The target is an antitoxin VbhA domain-containing protein from Rothia, possibly just one domain of it.

Target sequence: MAEYFDLPERYPELFAQLNDKQKRGITQTLASAWLEGYTHSREEVAQLIDLELGRITFEEYKQKTLDRIASRRNLEESE

Starting nanobody binder, numbered sequentially along the chain: DVQLQESGGGLVQAGGSLRLSCAASGSISDFLIVGWWRQAPGKEREFVARIGSSGNTHLADSVKGRFTISIDSAENTLALQMNRLKPEDTAVYYCFALDKRLYWGQGTQVTVSS

Every structure and outcome here is a computer prediction, not a lab measurement.

## Design 1: L98V

What's the predicted call on L98V: keep, cut, or indifferent? Cut; modelled binding worsens. The edit shortens a hydrophobic side chain in the binder's CDR3 loop. Neither version has a reliable placement on the target, so the result is tentative and contacts can't explain it.

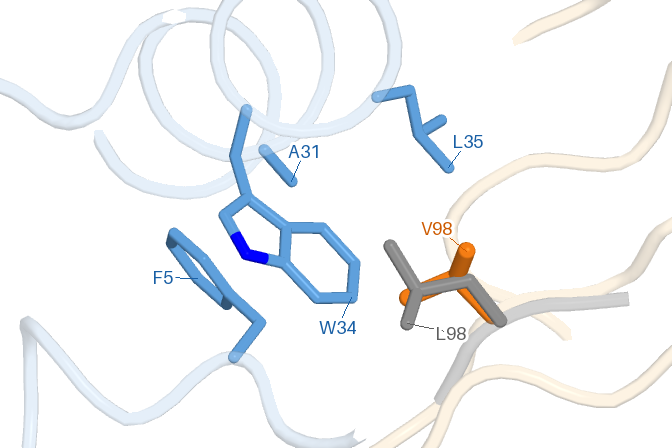
L98V near target F5, A31, W34 and L35, with the old side chain gray, the new one orange and target residues blue. Here and below, any dashes link polar atoms that lie close in one sampled model; the text follows the consensus of the predictions, so the two can differ.

## Design 2: L32I

Is L32I expected to raise or lower affinity? It is expected to do neither. This CDR1 edit moves a branch in the side chain without changing its size. The pose remains uncertain, and the starting design stays the running best.

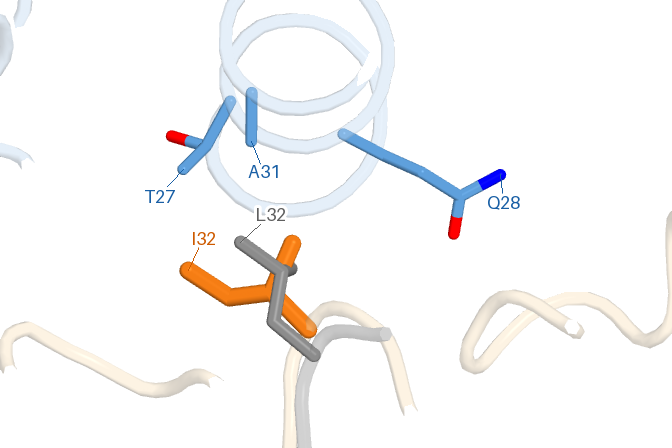
L32I with target T27, Q28 and A31.

## Design 3: N56L and F96M

Is predicted binding impaired by N56L and F96M? Not at all; it's enhanced, and both edits carry forward. Where there was no dependable pose, the binder's M96 in CDR3 now rests against target L35, a natural partner for flexible, hydrophobic methionine. Binder L56 in CDR2 makes no consistent contact, but the edits come together, so neither gets sole credit.

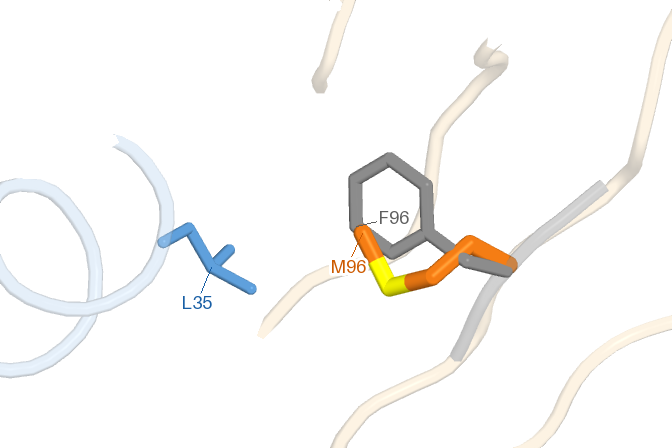
F96M beside target L35.

## Design 4: S53N and L102K

Is the S53N, L102K variant predicted to be a poorer binder than the running best? No, a better one, and it takes over. In CDR3, L102's backbone hydrogen bond to target E3 gives way to K102 lying against target W34 and L35. Lysine's long hydrocarbon stem may suit that greasy patch.

In CDR2, S53 hydrogen-bonded to target Q28, whereas N53 only grazes it and target R24. Binder S54 takes up bonding to Q28, and binder R50 gains a hydrogen bond to target S32.

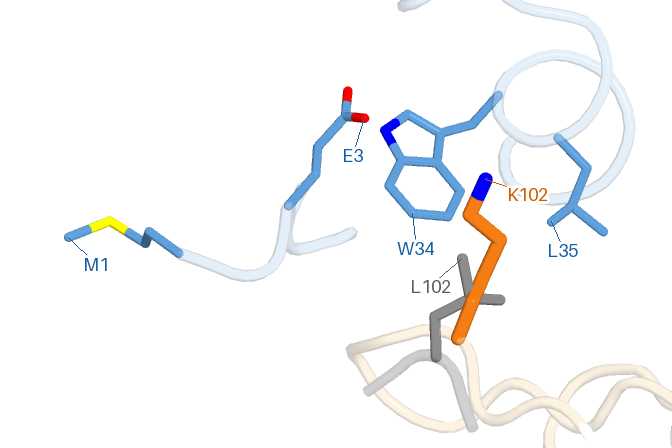
L102K with target M1, E3, W34 and L35.

## Design 5: S54D

Keep, cut, or indifferent on S54D? Keep; predicted binding improves, giving a new running best. The binder's serine touched target R24 and hydrogen-bonded to target Q28, while aspartate simply leans on Q28. Binder L32 and N53 gain hydrogen bonds to Q28, though binder I33 and L56 lose their contacts there and R50 loses a salt bridge to target E36.

Negative charge may suit the nearby target K21 and R24, but no salt bridge forms with them, and these mixed changes don't clearly explain the gain.

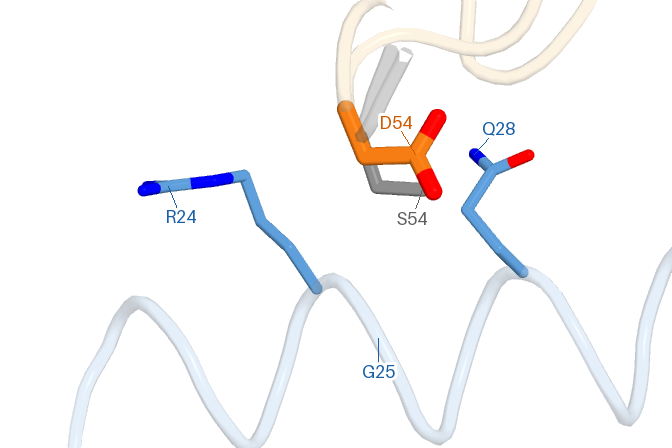
S54D with target R24, G25 and Q28.

## Design 6: D54E

Is D54E expected to enhance or reduce affinity? It is expected to reduce it, so D54 stays. The longer acid leaves target Q28 to form a salt bridge with target R24. Binder R50 regains its bridge to target E36 but loses its hydrogen bond to target S32. Attractive new charge pairs evidently don't guarantee a better prediction.

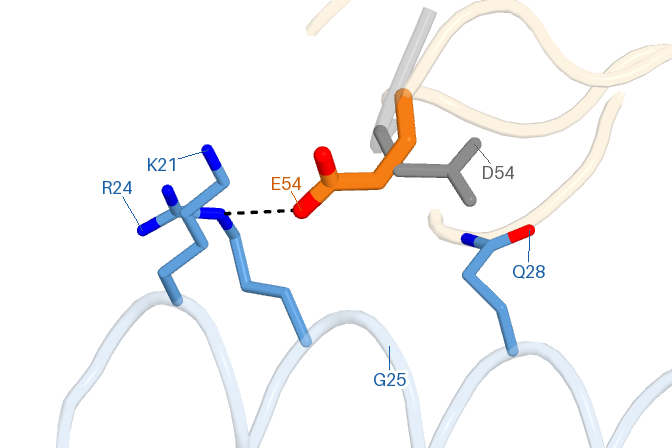
D54E with target K21, R24, G25 and Q28.

## Design 7: D54Y and K102L

Do D54Y and K102L impair modelled binding? Yes, severely. Binder Y54 moves off target Q28 to lie along target K21 and R24, hydrogen-bonding to K21's backbone. Binder L102 keeps the contact with target W34 and L35 and recovers the backbone bond to target E3. The contacts don't account for such a drop; losing either charge could matter.

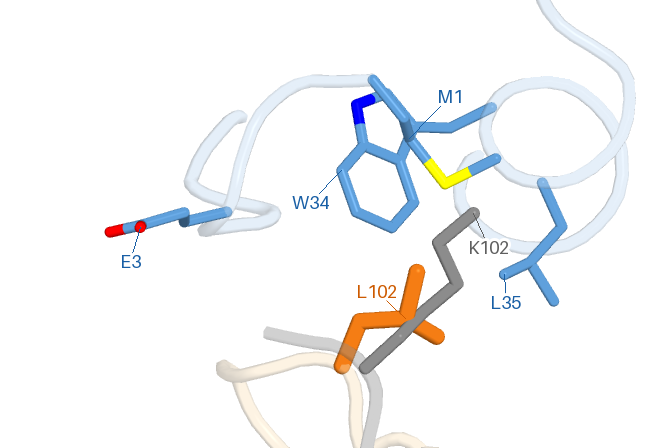
K102L with target M1, E3, W34 and L35.

## Design 8: L32V and D54E

Is the L32V, D54E variant a poorer binder than the running best? No, it is predicted to be better, and both edits carry forward. Binder L32 touched target F5, T27 and A31, with a backbone bond to Q28; the smaller V32 sits against T27 and Q28.

Where D54 only leaned on Q28, binder E54 forms salt bridges with target K21 and R24, lies along R24, G25 and Q28, and bonds to Q28 through its backbone. Binder I33 gains contact with target S32, and R50 pairs with target E36.

Since D54E alone fares worse, valine makes the difference in this setting, perhaps by letting CDR2 settle more favorably against the target helix.

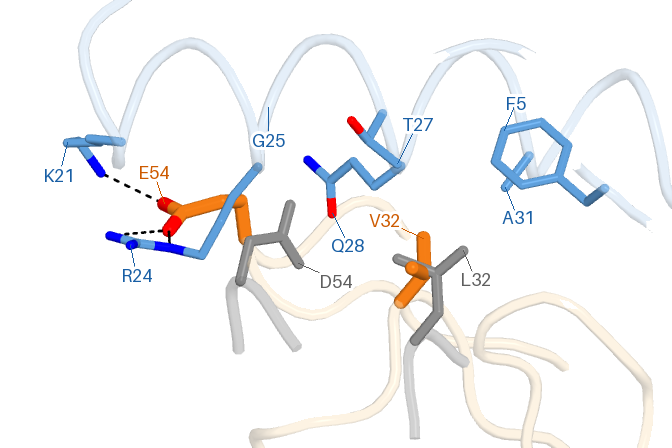
L32V and D54E with target F5, K21, R24, G25, T27, Q28 and A31.

## Design 9: N53Y and E54D

What's the call on N53Y with E54D? Cut; predicted binding worsens sharply. Binder Y53 keeps asparagine's contacts and adds a backbone bond to target R24. Binder D54 hydrogen-bonds to target Q28 but loses the salt bridges to K21 and R24, possibly for lack of reach. The backbones of binder G55 and L56 also let go of Q28.

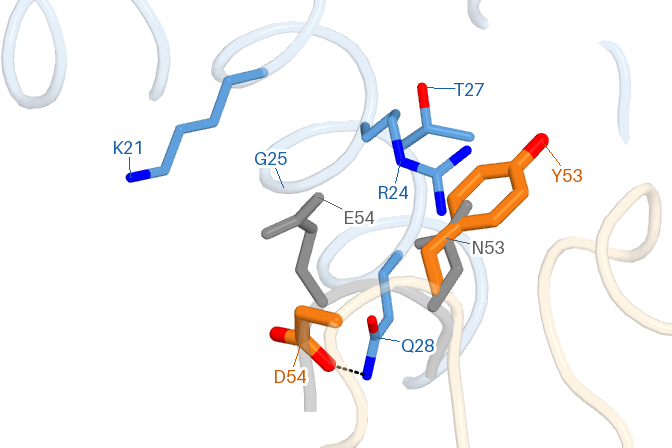
N53Y and E54D with target K21, R24, G25, T27 and Q28.

## Design 10: R101I and K102M

Are R101I and K102M expected to strengthen or weaken binding? The prediction is much weaker binding. Binder R101 only brushed target E3 and Y4, while I101 sits against Y4. Binder M102 touches target W34 and L35, as lysine did. Elsewhere, binder V32 and E54 lose their packing with target Q28. Removing positive charge near the target's acidic N-terminal stretch may contribute.

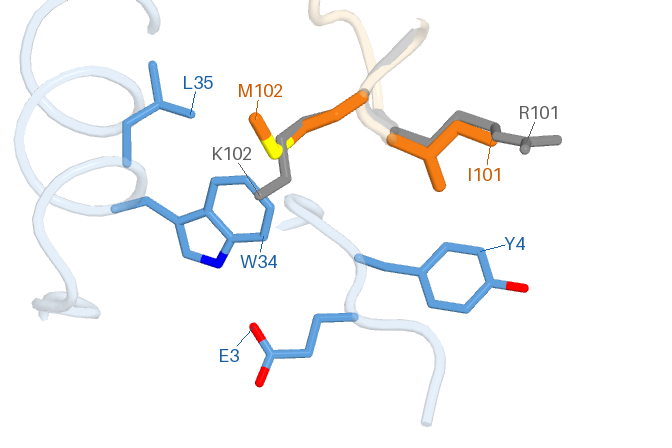
R101I and K102M with target E3, Y4, W34 and L35.

## Design 11: R50I and L98P

Is predicted binding impaired by R50I and L98P? Yes, greatly, and the binder no longer has a trustworthy pose. Binder R50 had a hydrogen bond to target S32 and a salt bridge to E36, neither of which isoleucine's side chain can make. Binder L98 nestled against target W34 and L35, and proline may distort the backbone there. Either edit could be responsible.

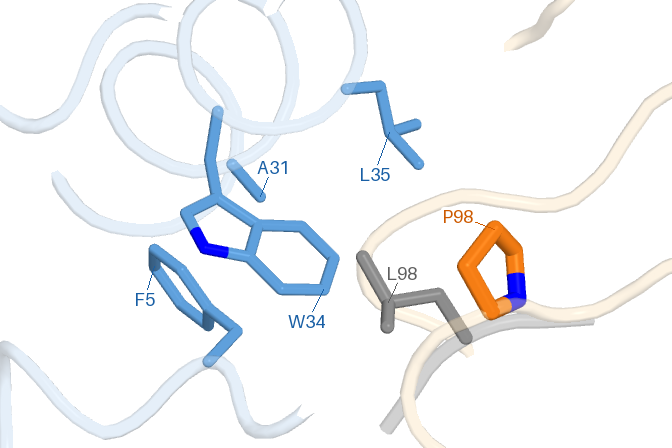
L98P, overlaid on the earlier design's pose, with target F5, A31, W34 and L35.

## Design 12: E54S and L98F

Is the E54S, L98F variant predicted to bind more poorly than the running best? Yes, far more poorly. Binder F98 extends leucine's contact with target W34 and L35 to F5 and A31. Binder S54 hydrogen-bonds to target Q28 but cannot replace the salt bridges to K21 and R24, and binder V32 and N53 lose contacts with Q28. Broader hydrophobic coverage doesn't rescue the pair.

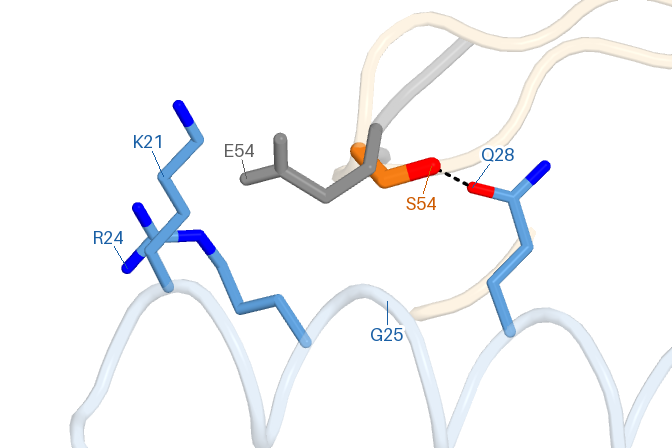
E54S with target K21, R24, G25 and Q28.

## Design 13: E54P

Keep, cut, or indifferent on E54P? Cut; computed binding worsens. The binder's proline still touches target R24 and bonds to Q28 through its backbone, but the salt bridges vanish, as does binder G55's bond to Q28. This lone edit suggests that glutamate's charge matters here, although proline's stiffness could also play a part.

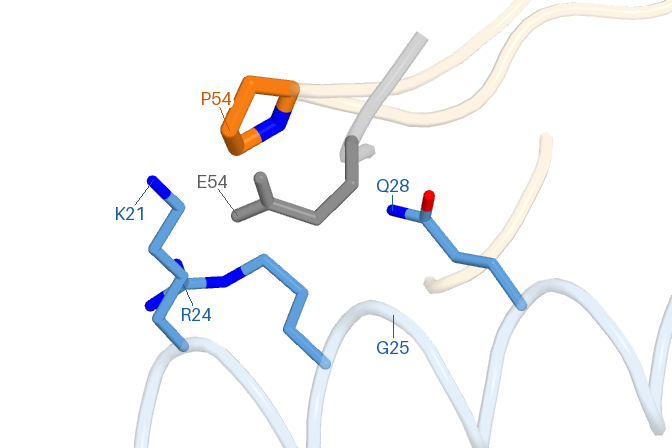
E54P with target K21, R24, G25 and Q28.

## Design 14: E54S and G55A

Should we expect E54S and G55A to raise or lower affinity? The expectation is lower affinity. Binder S54 again trades the salt bridges for a side-chain hydrogen bond to target Q28. Binder G55 had a backbone bond to Q28, whereas A55 merely skims it. Glycine may permit a turn that alanine resists, though this pair can't establish that.

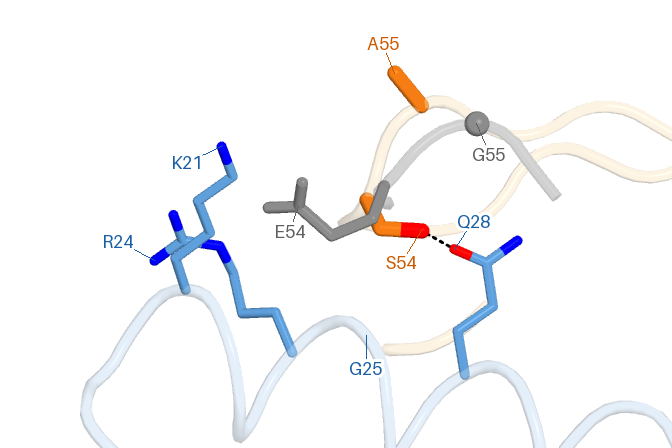
E54S and G55A with target K21, R24, G25 and Q28.

## Design 15: N53S and L56N

Do N53S and L56N impair predicted binding? Yes, heavily. Both restore the binder's starting residues. N53 rested on target R24 and bonded to Q28 through its backbone; S53 hardly reaches Q28. L56 had packing and a backbone bond with Q28; N56 offers a side-chain hydrogen bond instead. Binder E54 also loses its bridge to target K21, suggesting that the CDR2 residues position one another.

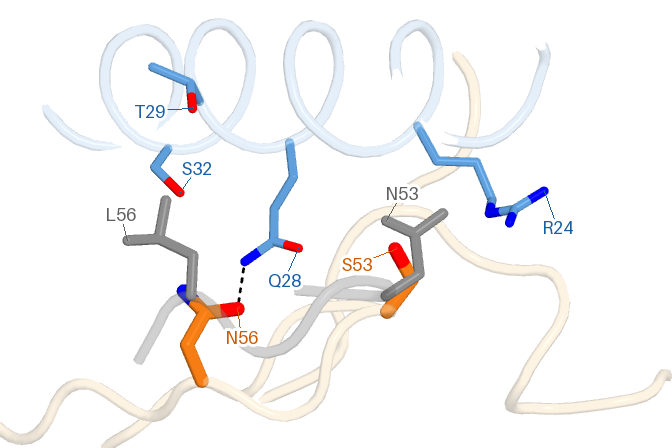
N53S and L56N with target R24, Q28, T29 and S32.

## Design 16: E54Y and K100L

Is the E54Y, K100L variant a poorer binder than the running best? Yes, it is predicted to be much poorer. Binder Y54 loses the salt bridges and makes only glancing contact with target K21 and Q28. In CDR3, L100 retains lysine's backbone bond to target F5 but loses its packing and salt bridge with target E9. Both edits remove charge pairing, so either could drive the drop.

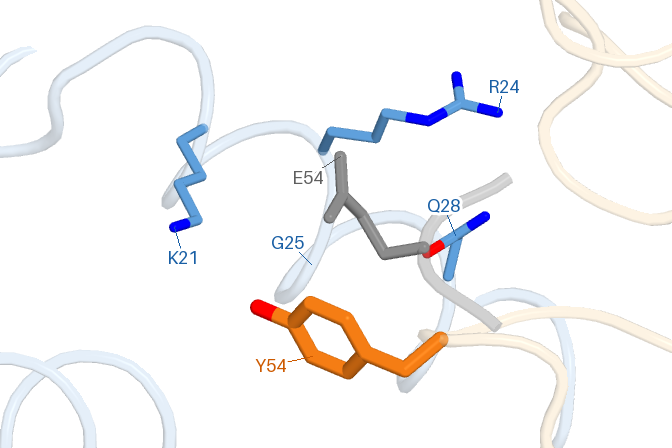
E54Y with target K21, R24, G25 and Q28.

## Design 17: R50H and G52S

What's the verdict on R50H with G52S? Cut; modelled binding falls steeply. Binder H50, shorter than arginine and mostly neutral, still touches target S32 but loses the hydrogen bond to it and the bridge to E36. Binder S52 contacts and hydrogen-bonds to target Q28, which glycine only grazed. It may crowd the loop, since binder N53 loses its contacts and E54 lets go of target K21.

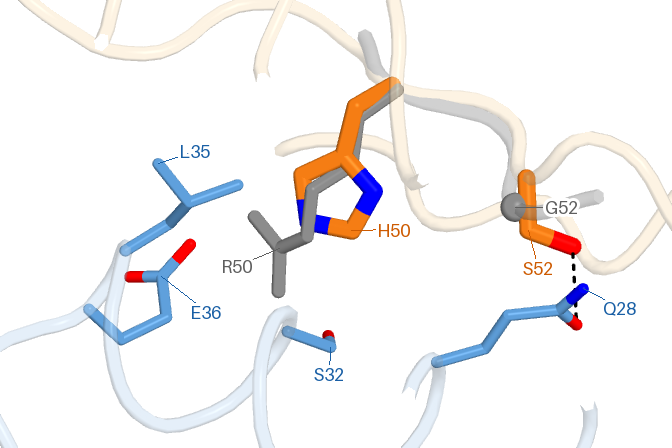
R50H and G52S with target Q28, S32, L35 and E36.

## Design 18: L56V

Is L56V expected to enhance or reduce affinity? It is expected to reduce it. The binder's valine still meets target Q28 but loses leucine's backbone bond to it, and binder N53 loses its bond there too. Valine branches closer to the backbone, which may nudge the loop out of place.

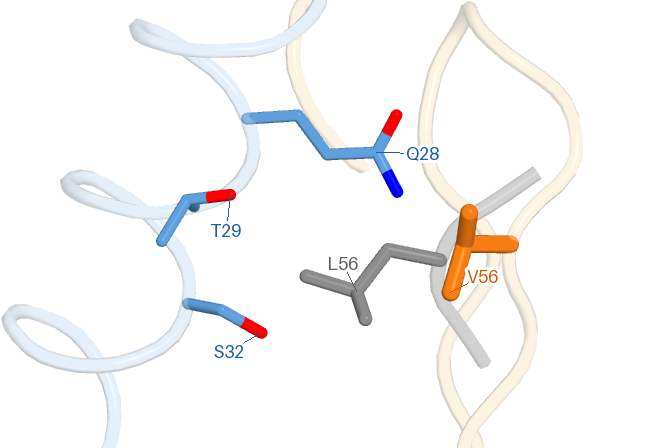
L56V with target Q28, T29 and S32.

## What this target wants

The overall best is design 8, carrying L32V, S53N, S54E, N56L, F96M and L102K. It has a confidently modelled interface and is predicted to bind far better than the start.

Its sequence: DVQLQESGGGLVQAGGSLRLSCAASGSISDFVIVGWWRQAPGKEREFVARIGNEGLTHLADSVKGRFTISIDSAENTLALQMNRLKPEDTAVYYCMALDKRKYWGQGTQVTVSS

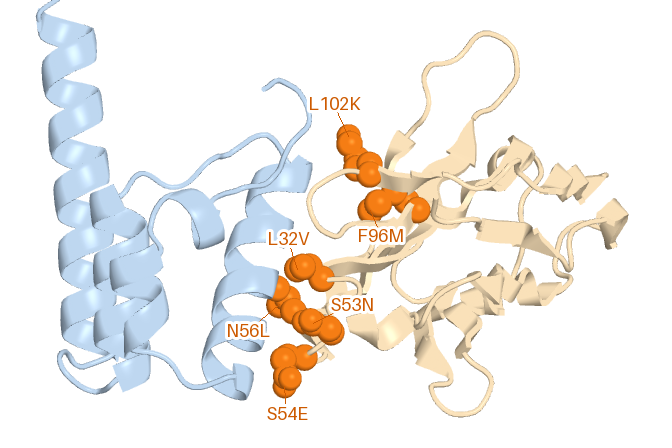
The final complex, with the target pale blue, the binder pale orange and side chains that differ from the start as orange spheres.

The predictions favor complementary charges along the interface: binder E54 for target K21 and R24, R50 for target E36, and K100 for target E9. Glutamate at binder position 54 pays off alongside the compact V32, which sits against target T27 and Q28.

They also favor a CDR2 whose backbone hydrogen-bonds to target Q28 through binder N53, E54, G55 and L56, with leucine preferred over valine at 56. The target's hydrophobic surface around A31, W34 and L35 is covered by binder I33, M96, L98 and the stem of K102.

In the finished interface, the predictions argue against shortening or neutralizing the binder's charged side chains, enlarging its glycines at 52 and 55, or introducing proline at 54 or 98. Most of those warnings come from paired edits, so individual blame is uncertain. Above all, they favor keeping the network intact over adding a contact at its expense.